Student: What is the target, and where does the binder sit?

Tutor: It is a putative transcriptional regulator from Neorhizobium, and the binder, a nanobody, is modelled against a site built from helices, strands and loops. Every structure and binding effect here is computed, not measured.

Student: The target sequence is: MATLRINIATASDIIADFEASRNPGKPTYSFATWQDLHAALTPNRVAILAAMKNRGGMTMREVSRLVKRDFRPVHADLAGLLKIGLLDRHEAGVIFPYTDVHIDISDISKAA

The starting nanobody is: EVQLVESGGGLVQAGGSLRLSCVASGITLQYRRNAWYRQPPGNERDWVATIINDLTLYADSVKGRFTVSRDNAKNTLYLQMNSLEPEDTATYYCWDNYRQIWGQGTLVTVSS

In silico complex, binder last:
């Protein structure tokens, strides 16, 4: 299990990854624009990802209990995250298969 | 059920062209880092090309001859290979960085 990096794909980030390693690199999910990232990563959805990390596959009701929110809005958030590929399906329900998440949201945040 | 399936490989004469396809199921490619790698007979897997959103990068050995592209509506990654040389003979693999999964590979043989 690894840390997922979420960023906005810039040419400098991509070049640095490949010049540093000829191997496949670290798990990264890249939005095309800030607007896409902002629309997708609502506070509720970020809280879901933070709660699901390092836990393996879970039912959607287990996620609802974990974040202490009503099932219907949690189900909607999970469906949205599945649609954009930030979550994957699993035999137990849904999965976020990472131990941690690092969000790199600008040039200012790249050093973090 | 998360799967990448390559197709389009075959035997081609030097100077020829081939187009490889990689169809993804169980995952959504649109925001992910996807790549083509190749493994020449008896050698290690080498990076060929990467696509992140609309940004494309190529290994020096294929630059100007190969083009990577992605059709998000079809959830399919492509590699257009032109001006093929015998040194391009390899099993070509598509790869998703997010889940760190490989396809089964498709063999390209370039005869002199």
């Amino acid at each position: 299990m690894a840390t997922l990096r979420i960023n906005i794909a810039t040419a400098s980030d991509i070049i640095a990854d490949f010049e540093a390693s000829r191997n496949p690199g670290k798990p990264t999910y890249s939005f095309a624009t800030w607007q896409d990232l902002h629309a997708a990563l609502t506070p509720n959805r970020v809280a879901i990802l933070a709660a699901m990390k390092n836990r393996g596959g879970m039912t959607m009701r287990e996620v609802s209990r974990l974040v202490k929110r009503d099932f219907r809005p949690v189900h909607a958030d999970l469906a949205g995250l599945l649609k954009i590929g930030l979550l994957d399906r699993h035999e137990a329900g849904v999965i976020f298969p990472y131990t941690d998440v690092h969000i790199d949201i600008s040039d200012i945040s790249k050093a973090a | 059920e998360v799967q990448l399936v390559e197709s389009g490989g075959g035997l081609v004469q030097a100077g020829g062209s081939l187009r490889l396809s990689c169809v993804a199921s169980g995952i959504t490619l649109q925001y992910r880092r996807n790549a083509w790698y190749r493994q020449p007979p008896g050698n290690e897997r080498d990076w060929v090309a990467t696509i992140i959103n609309d940004l494309t990068l190529y290994a020096d050995s294929v630059k100007g001859r190969f083009t990577v592209s992605r059709d998000n509506a079809k959830n399919t990654l492509y590699l257009q290979m032109n001006s093929l040389e015998p040194e391009d003979t390899a099993t070509y693999y598509c790869w998703d960085n997010y889940r760190q999964i490989w396809g089964q590979g498709t063999l390209v043989t370039v005869s002199s």

Numbering runs sequentially along each chain, and all swaps are in the binder. In its CDR3 loop, Gln100 hydrogen-bonds to the target's Gly25 backbone and rests on Pro27. Which way does Q100S shift affinity?

Tutor: Downward, the prediction says. Serine only grazes Pro27 and is probably too short for the hydrogen bond. The starting design remains our reference, the best so far.

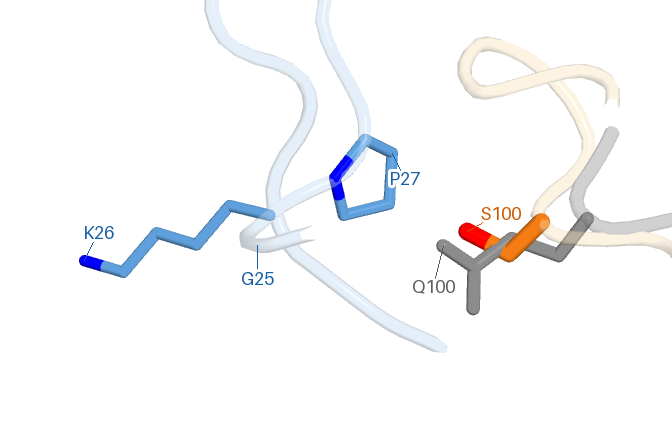
Q100S beside target Gly25 and Pro27, with the old side chain gray, the new one orange and target residues blue. Only one of the repeated predictions is pictured each time, with dashes for its possible hydrogen bonds; the text goes by what most predictions agree on, which may be fewer bonds.

Student: Binder Tyr31 and Arg32 touch target Tyr29, and Arg32 also pairs with target Asp88. Binder Asn53 meets target Ala32, and Leu55 covers target Ala11 and Ile14. Would you expect Y31F, R32G, N53G and L55E to help engagement?

Tutor: No, they are expected to hinder it. No reliable pose emerges, so contacts cannot single out a cause.

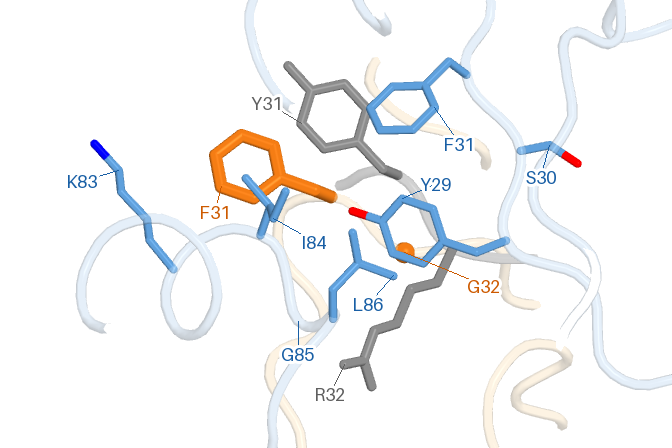
Y31F and R32G near target Tyr29, Ser30 and Gly85.

Student: Binder Thr28 grazes target Lys83, Tyr31 lies on target Tyr29, Thr50 meets target Phe18, and Arg99 pairs with target Asp88. Would a mutant with T28Q, Y31R, T50I and R99S bind less well than the reference?

Tutor: Yes, less well, as modelled. Arg31 moves to target Lys83 and Ile84, Ile50 adds target Ile14, and Ser99 holds nothing steadily. Losing the Asp88 salt bridge may contribute.

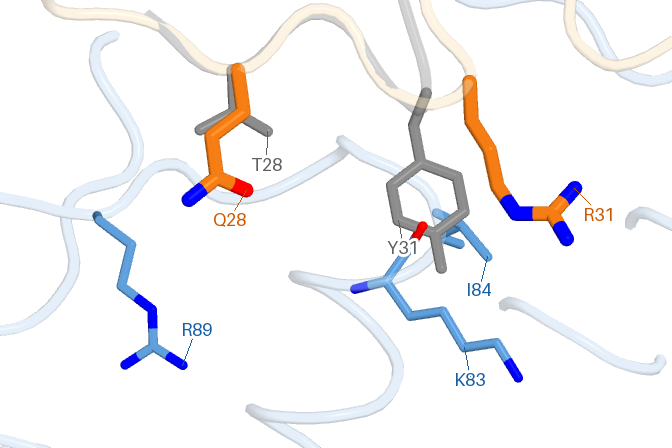
Y31R and T28Q near target Lys83, Ile84 and Arg89, with the old binder laid onto the new pose.

Student: In CDR2, Leu55 lies against target Ala11 and Ile14. How do you rate L55I?

Tutor: Neutral, by prediction, so the reference stays. Isoleucine merely brushes Ala11, and the contacts don't explain why that costs so little.

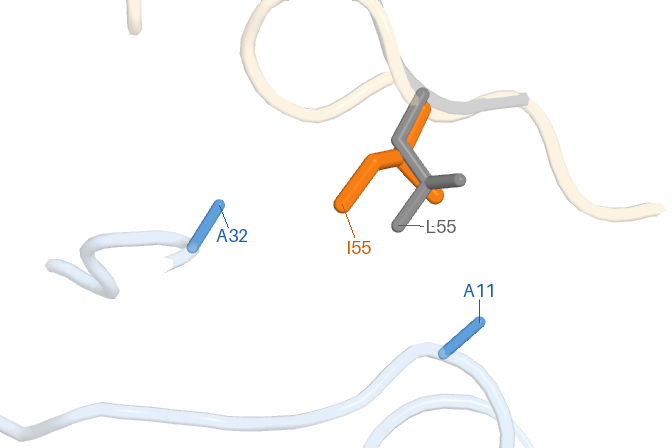
L55I near target Ala11 and Ala32, with the old binder laid onto the new pose.

Student: Binder Leu55 and Leu57 share target Ile14, Trp95 sits on target Pro24, and Arg99 pairs with target Asp88. What do L55T, L57V, W95M and R99Y do to affinity?

Tutor: They lower predicted affinity. Met95 keeps Pro24, but Thr55 and Val57 leave Ile14, and Tyr99 offers Asp88 a hydrogen bond instead of a salt bridge. Either loss could matter.

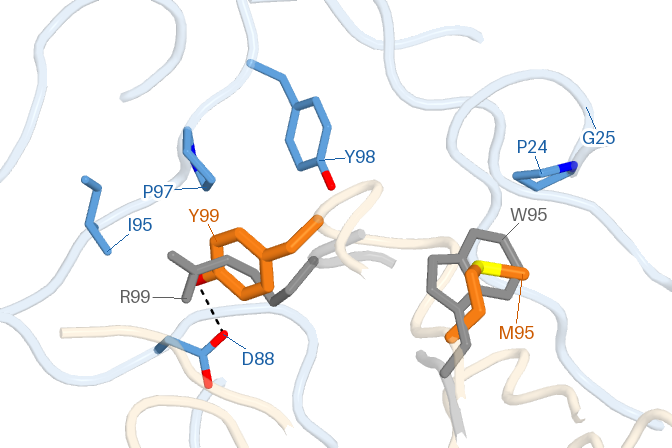
R99Y and W95M near target Pro24, Asp88 and Pro97.

Student: Binder Thr50 touches target Phe18, while binder Tyr98 nestles among the target's Leu4, Tyr29, Leu86 and Tyr98. Summarise the consequence of T50V with Y98R.

Tutor: Essentially unaltered computed binding, so neither is kept. Val50 retains Phe18. Arg98 stays on Tyr29 and hydrogen-bonds to the target's Gly85 and Leu86 backbone, perhaps offsetting lost packing.

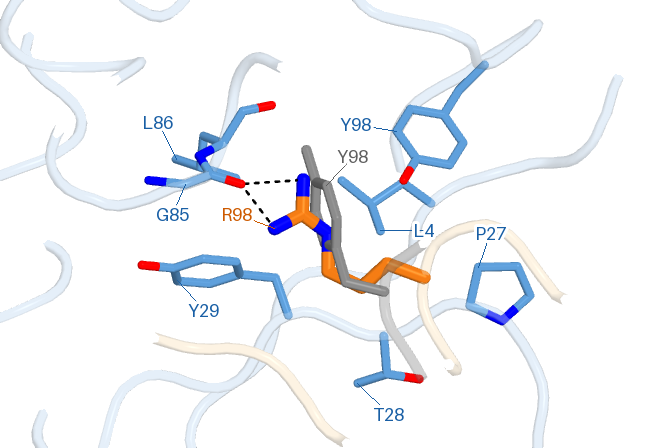
Y98R among target Leu4, Tyr29, Gly85 and Leu86.

Student: Binder Gln30 has no steady partner, Ile52 and Leu57 touch target Ile14, and binder Tyr98 hydrogen-bonds to the target's Leu86 backbone. Which way do Q30E, I52L, L57V and Y98F shift affinity?

Tutor: Upward, by prediction, and this mutant becomes the reference. Leu52 keeps Ile14, Val57 adds target Ile15, and Phe98 preserves the ring's packing without the Leu86 hydrogen bond. A better nonpolar fit is plausible, though no single swap can take the credit.

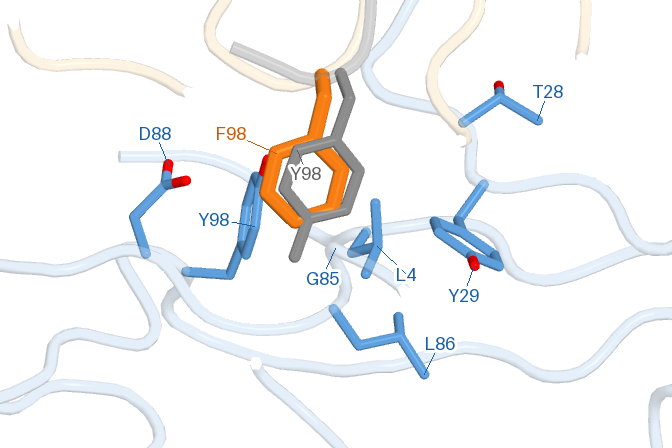
Y98F among target Leu4, Tyr29 and Leu86.

Student: Binder Tyr31 touches target Tyr29, Lys83 and Ile84, and Leu55 covers target Ile14. Binder Asn97 hydrogen-bonds to the target backbone, and Arg99 pairs with target Asp88. Should Y31W, L55Y, N97T and R99N help?

Tutor: No, they are predicted to hinder engagement severely. The pose is too uncertain to read, though bulkier rings and lost polar partners are possible causes.

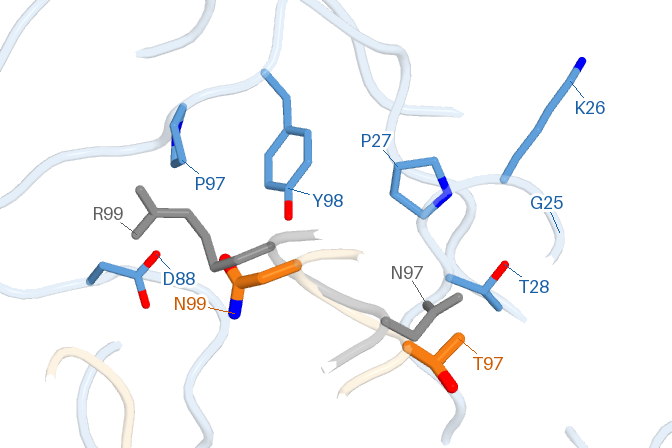
N97T and R99N near target Lys26, Thr28 and Asp88.

Student: In CDR1, Thr28 skims target Asp88, and Tyr31 still touches target Tyr29, Lys83 and Ile84. Would T28S with Y31F bind less well?

Tutor: Yes, modelled binding is weaker. Ser28 grazes Lys83, and Phe31 keeps only Ile84. This pair alone cannot tell us which swap matters.

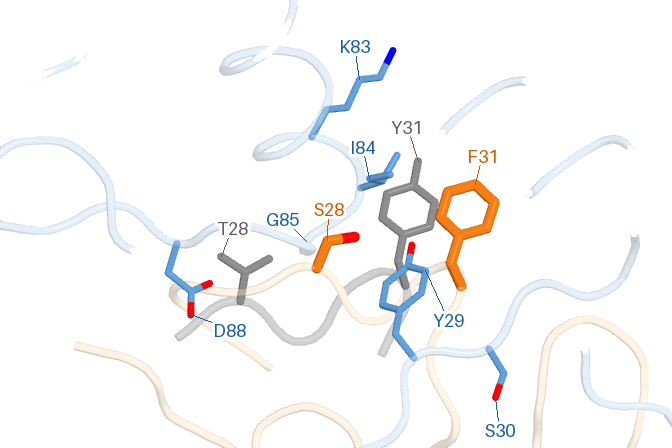
Y31F and T28S near target Tyr29, Lys83 and Ile84.

Student: Binder Arg33 hydrogen-bonds to target Ser30, and Arg99 contacts target Asp88 and Pro97. Rate R33E with R99K.

Tutor: Beneficial, the prediction suggests, and both enter the reference. Lys99 keeps the Asp88 salt bridge. The pose shifts, bringing binder Glu33, Ala35 and Tyr37 onto target Phe18. Covering that hydrophobic ring more fully may explain the gain.

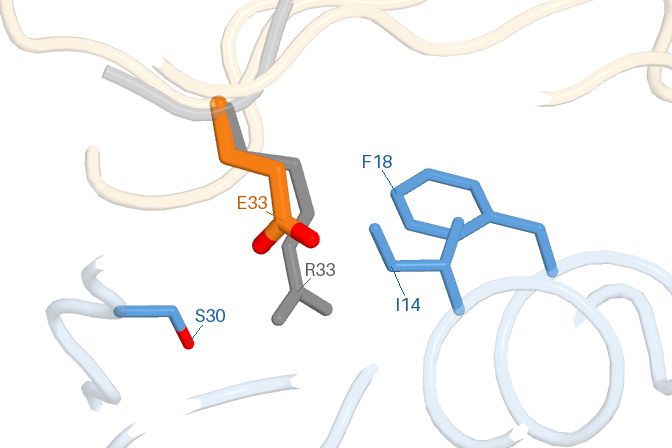
R33E near target Phe18 and Ser30, with the old binder laid onto the new pose.

Student: Binder Leu55 now touches target Thr10, Ala11, Ile14 and Ala32. What does L55F do to affinity?

Tutor: It lowers predicted affinity sharply. Phenylalanine keeps those neighbours, but binder Glu33 and Ala35 lose target Phe18, and Leu52 loses target Phe31. The larger ring probably levers the surrounding interface out of place.

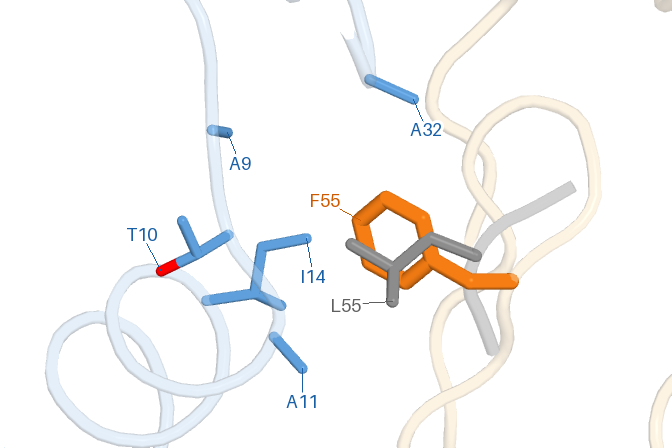
L55F against target Thr10, Ala11, Ile14 and Ala32.

Student: Binder Tyr31 and Arg32 contact target Ile84, Glu33 rests on target Phe18, and Asn53 hydrogen-bonds to the target's Ala32 backbone. Summarise the effect of Y31D, R32E, E33M and N53F.

Tutor: Greatly reduced binding is predicted. Met33 keeps Phe18 and Phe53 packs around Ala32 without the hydrogen bond, while Asp31 and Glu32 disengage. Acidic side chains may suit the nonpolar Ile84 poorly.

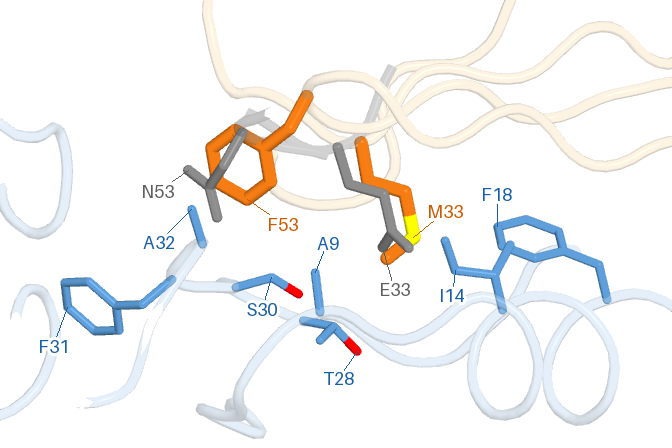
N53F and E33M near target Phe18, Phe31 and Ala32.

Student: Binder Arg32 hydrogen-bonds to the target's Ile84 backbone, Glu33 and Ala35 touch target Phe18, and Leu52 lies against target Ile14 and Phe31. Which way do R32G, E33K, A35S and L52E move affinity?

Tutor: Steeply downward, as computed. The pose shifts, and binder positions 33, 35 and 37 leave Phe18. Glu52 hydrogen-bonds to target Ser30 but puts a charge beside Ile14, which is probably costly.

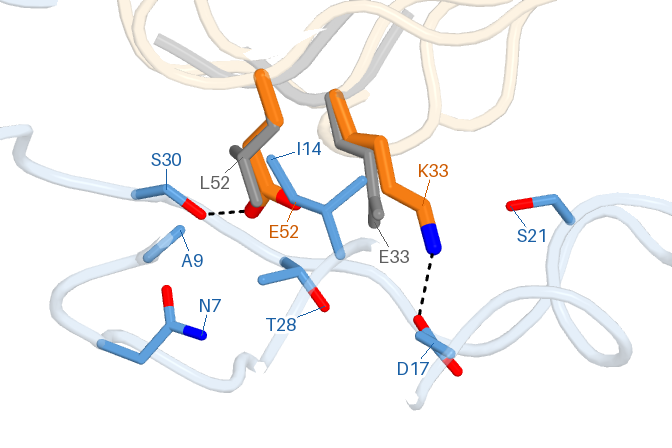
L52E and E33K near target Ile14, Ser21 and Ser30, with the old binder laid onto the new pose.

Student: Binder Ala35 meets target Phe18, Leu52 and Asn53 share target Ala32, and Phe98 touches target Leu4, Pro27, Thr28 and Tyr29. Would A35G, L52F, N53G and F98L help?

Tutor: No, they are expected to hinder engagement greatly. Phe52 keeps leucine's partners, but both glycines lose contact, and Leu98 leaves Pro27 and Thr28. Lost packing and floppier loops could both contribute.

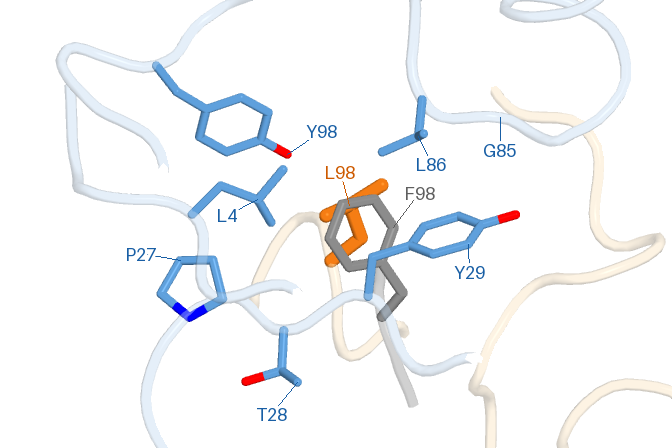
F98L among target Leu4, Pro27, Thr28 and Tyr29.

Student: Binder Tyr31 makes a backbone hydrogen bond to target Tyr29 and leans on target Lys83 and Ile84. Would Y31F alone bind less well?

Tutor: No, about as well by prediction, and tyrosine stays. Phe31 retains only Ile84, so the hydroxyl seems dispensable. That casts suspicion on T28S in the earlier pair, although the reference has since changed.

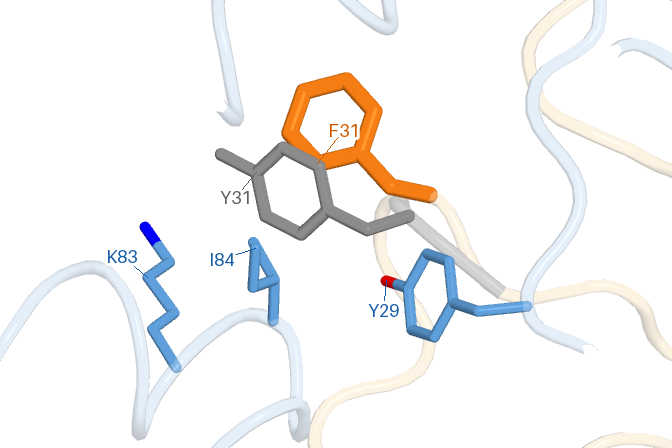
Y31F beside target Tyr29, Lys83 and Ile84.

Student: Binder Arg32 still hydrogen-bonds to the target's Ile84 backbone. How do you rate R32G alone?

Tutor: Beneficial, according to the prediction, so it joins the reference. Glycine makes no lasting contact, so contacts don't explain the gain; perhaps CDR1 settles more easily. Both earlier mutants containing R32G fare worse, a reminder that a group can hide a useful swap.

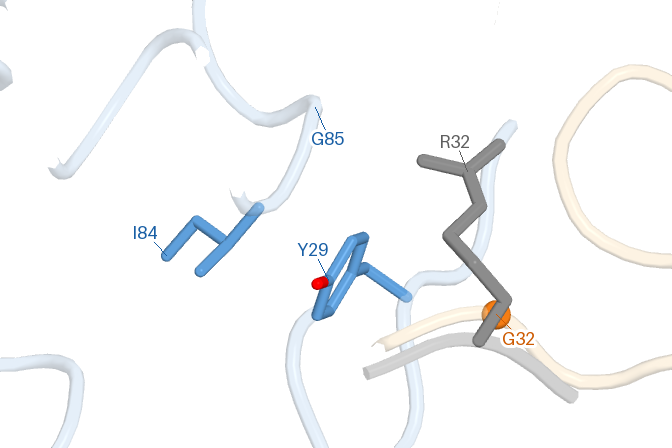
R32G near target Tyr29, Ile84 and Gly85.

Student: Binder Phe98 rests on target Leu4, Thr28 and Tyr29. Tell me what F98I does to affinity.

Tutor: It lowers computed affinity greatly. Isoleucine keeps only Tyr29. Since tyrosine and arginine appear tolerated here earlier, the site may need a long side chain with a flat end.

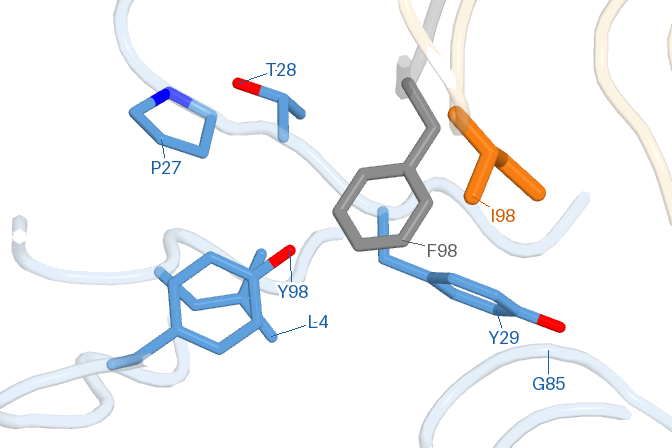
F98I among target Leu4, Thr28 and Tyr29.

Student: Which design comes out best overall?

Tutor: The one carrying Q30E, R32G, R33E, I52L, L57V, Y98F and R99K. It has a confidently modelled interface and is predicted to bind far better than the start: EVQLVESGGGLVQAGGSLRLSCVASGITLEYGENAWYRQPPGNERDWVATILNDLTVYADSVKGRFTVSRDNAKNTLYLQMNSLEPEDTATYYCWDNFKQIWGQGTLVTVSS

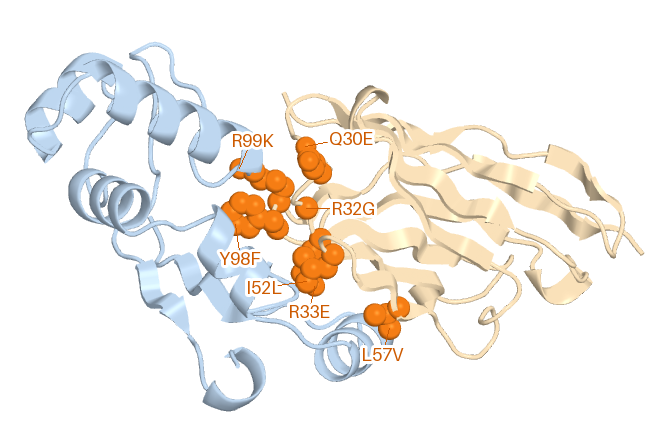
The final complex, with the target pale blue, the binder pale orange and side chains that differ from the start as orange spheres.

Student: So what does this target want from a binder?

Tutor: The predictions favor close cover of its hydrophobic helix face. Binder Glu33, Ala35, Tyr37, Trp47, Thr50 and Asn97 surround target Phe18, while the medium-sized aliphatic Leu52, Leu55 and Val57 gather on target Ile14. Next to them, binder Asn53 hydrogen-bonds to the target's Ala32 backbone.

Elsewhere they favor a ring at binder position 98 against target Leu4 and Tyr29, a ring at 31 against target Ile84, glycine at 32, and a positive charge at 99 for target Asp88, though that last preference rests on grouped swaps.

They argue against phenylalanine at 55, isoleucine at 98 and, in the starting pose, serine at 100. Less certainly, they disfavor acidic residues at 52 or 55, and swaps that uncover target Phe18.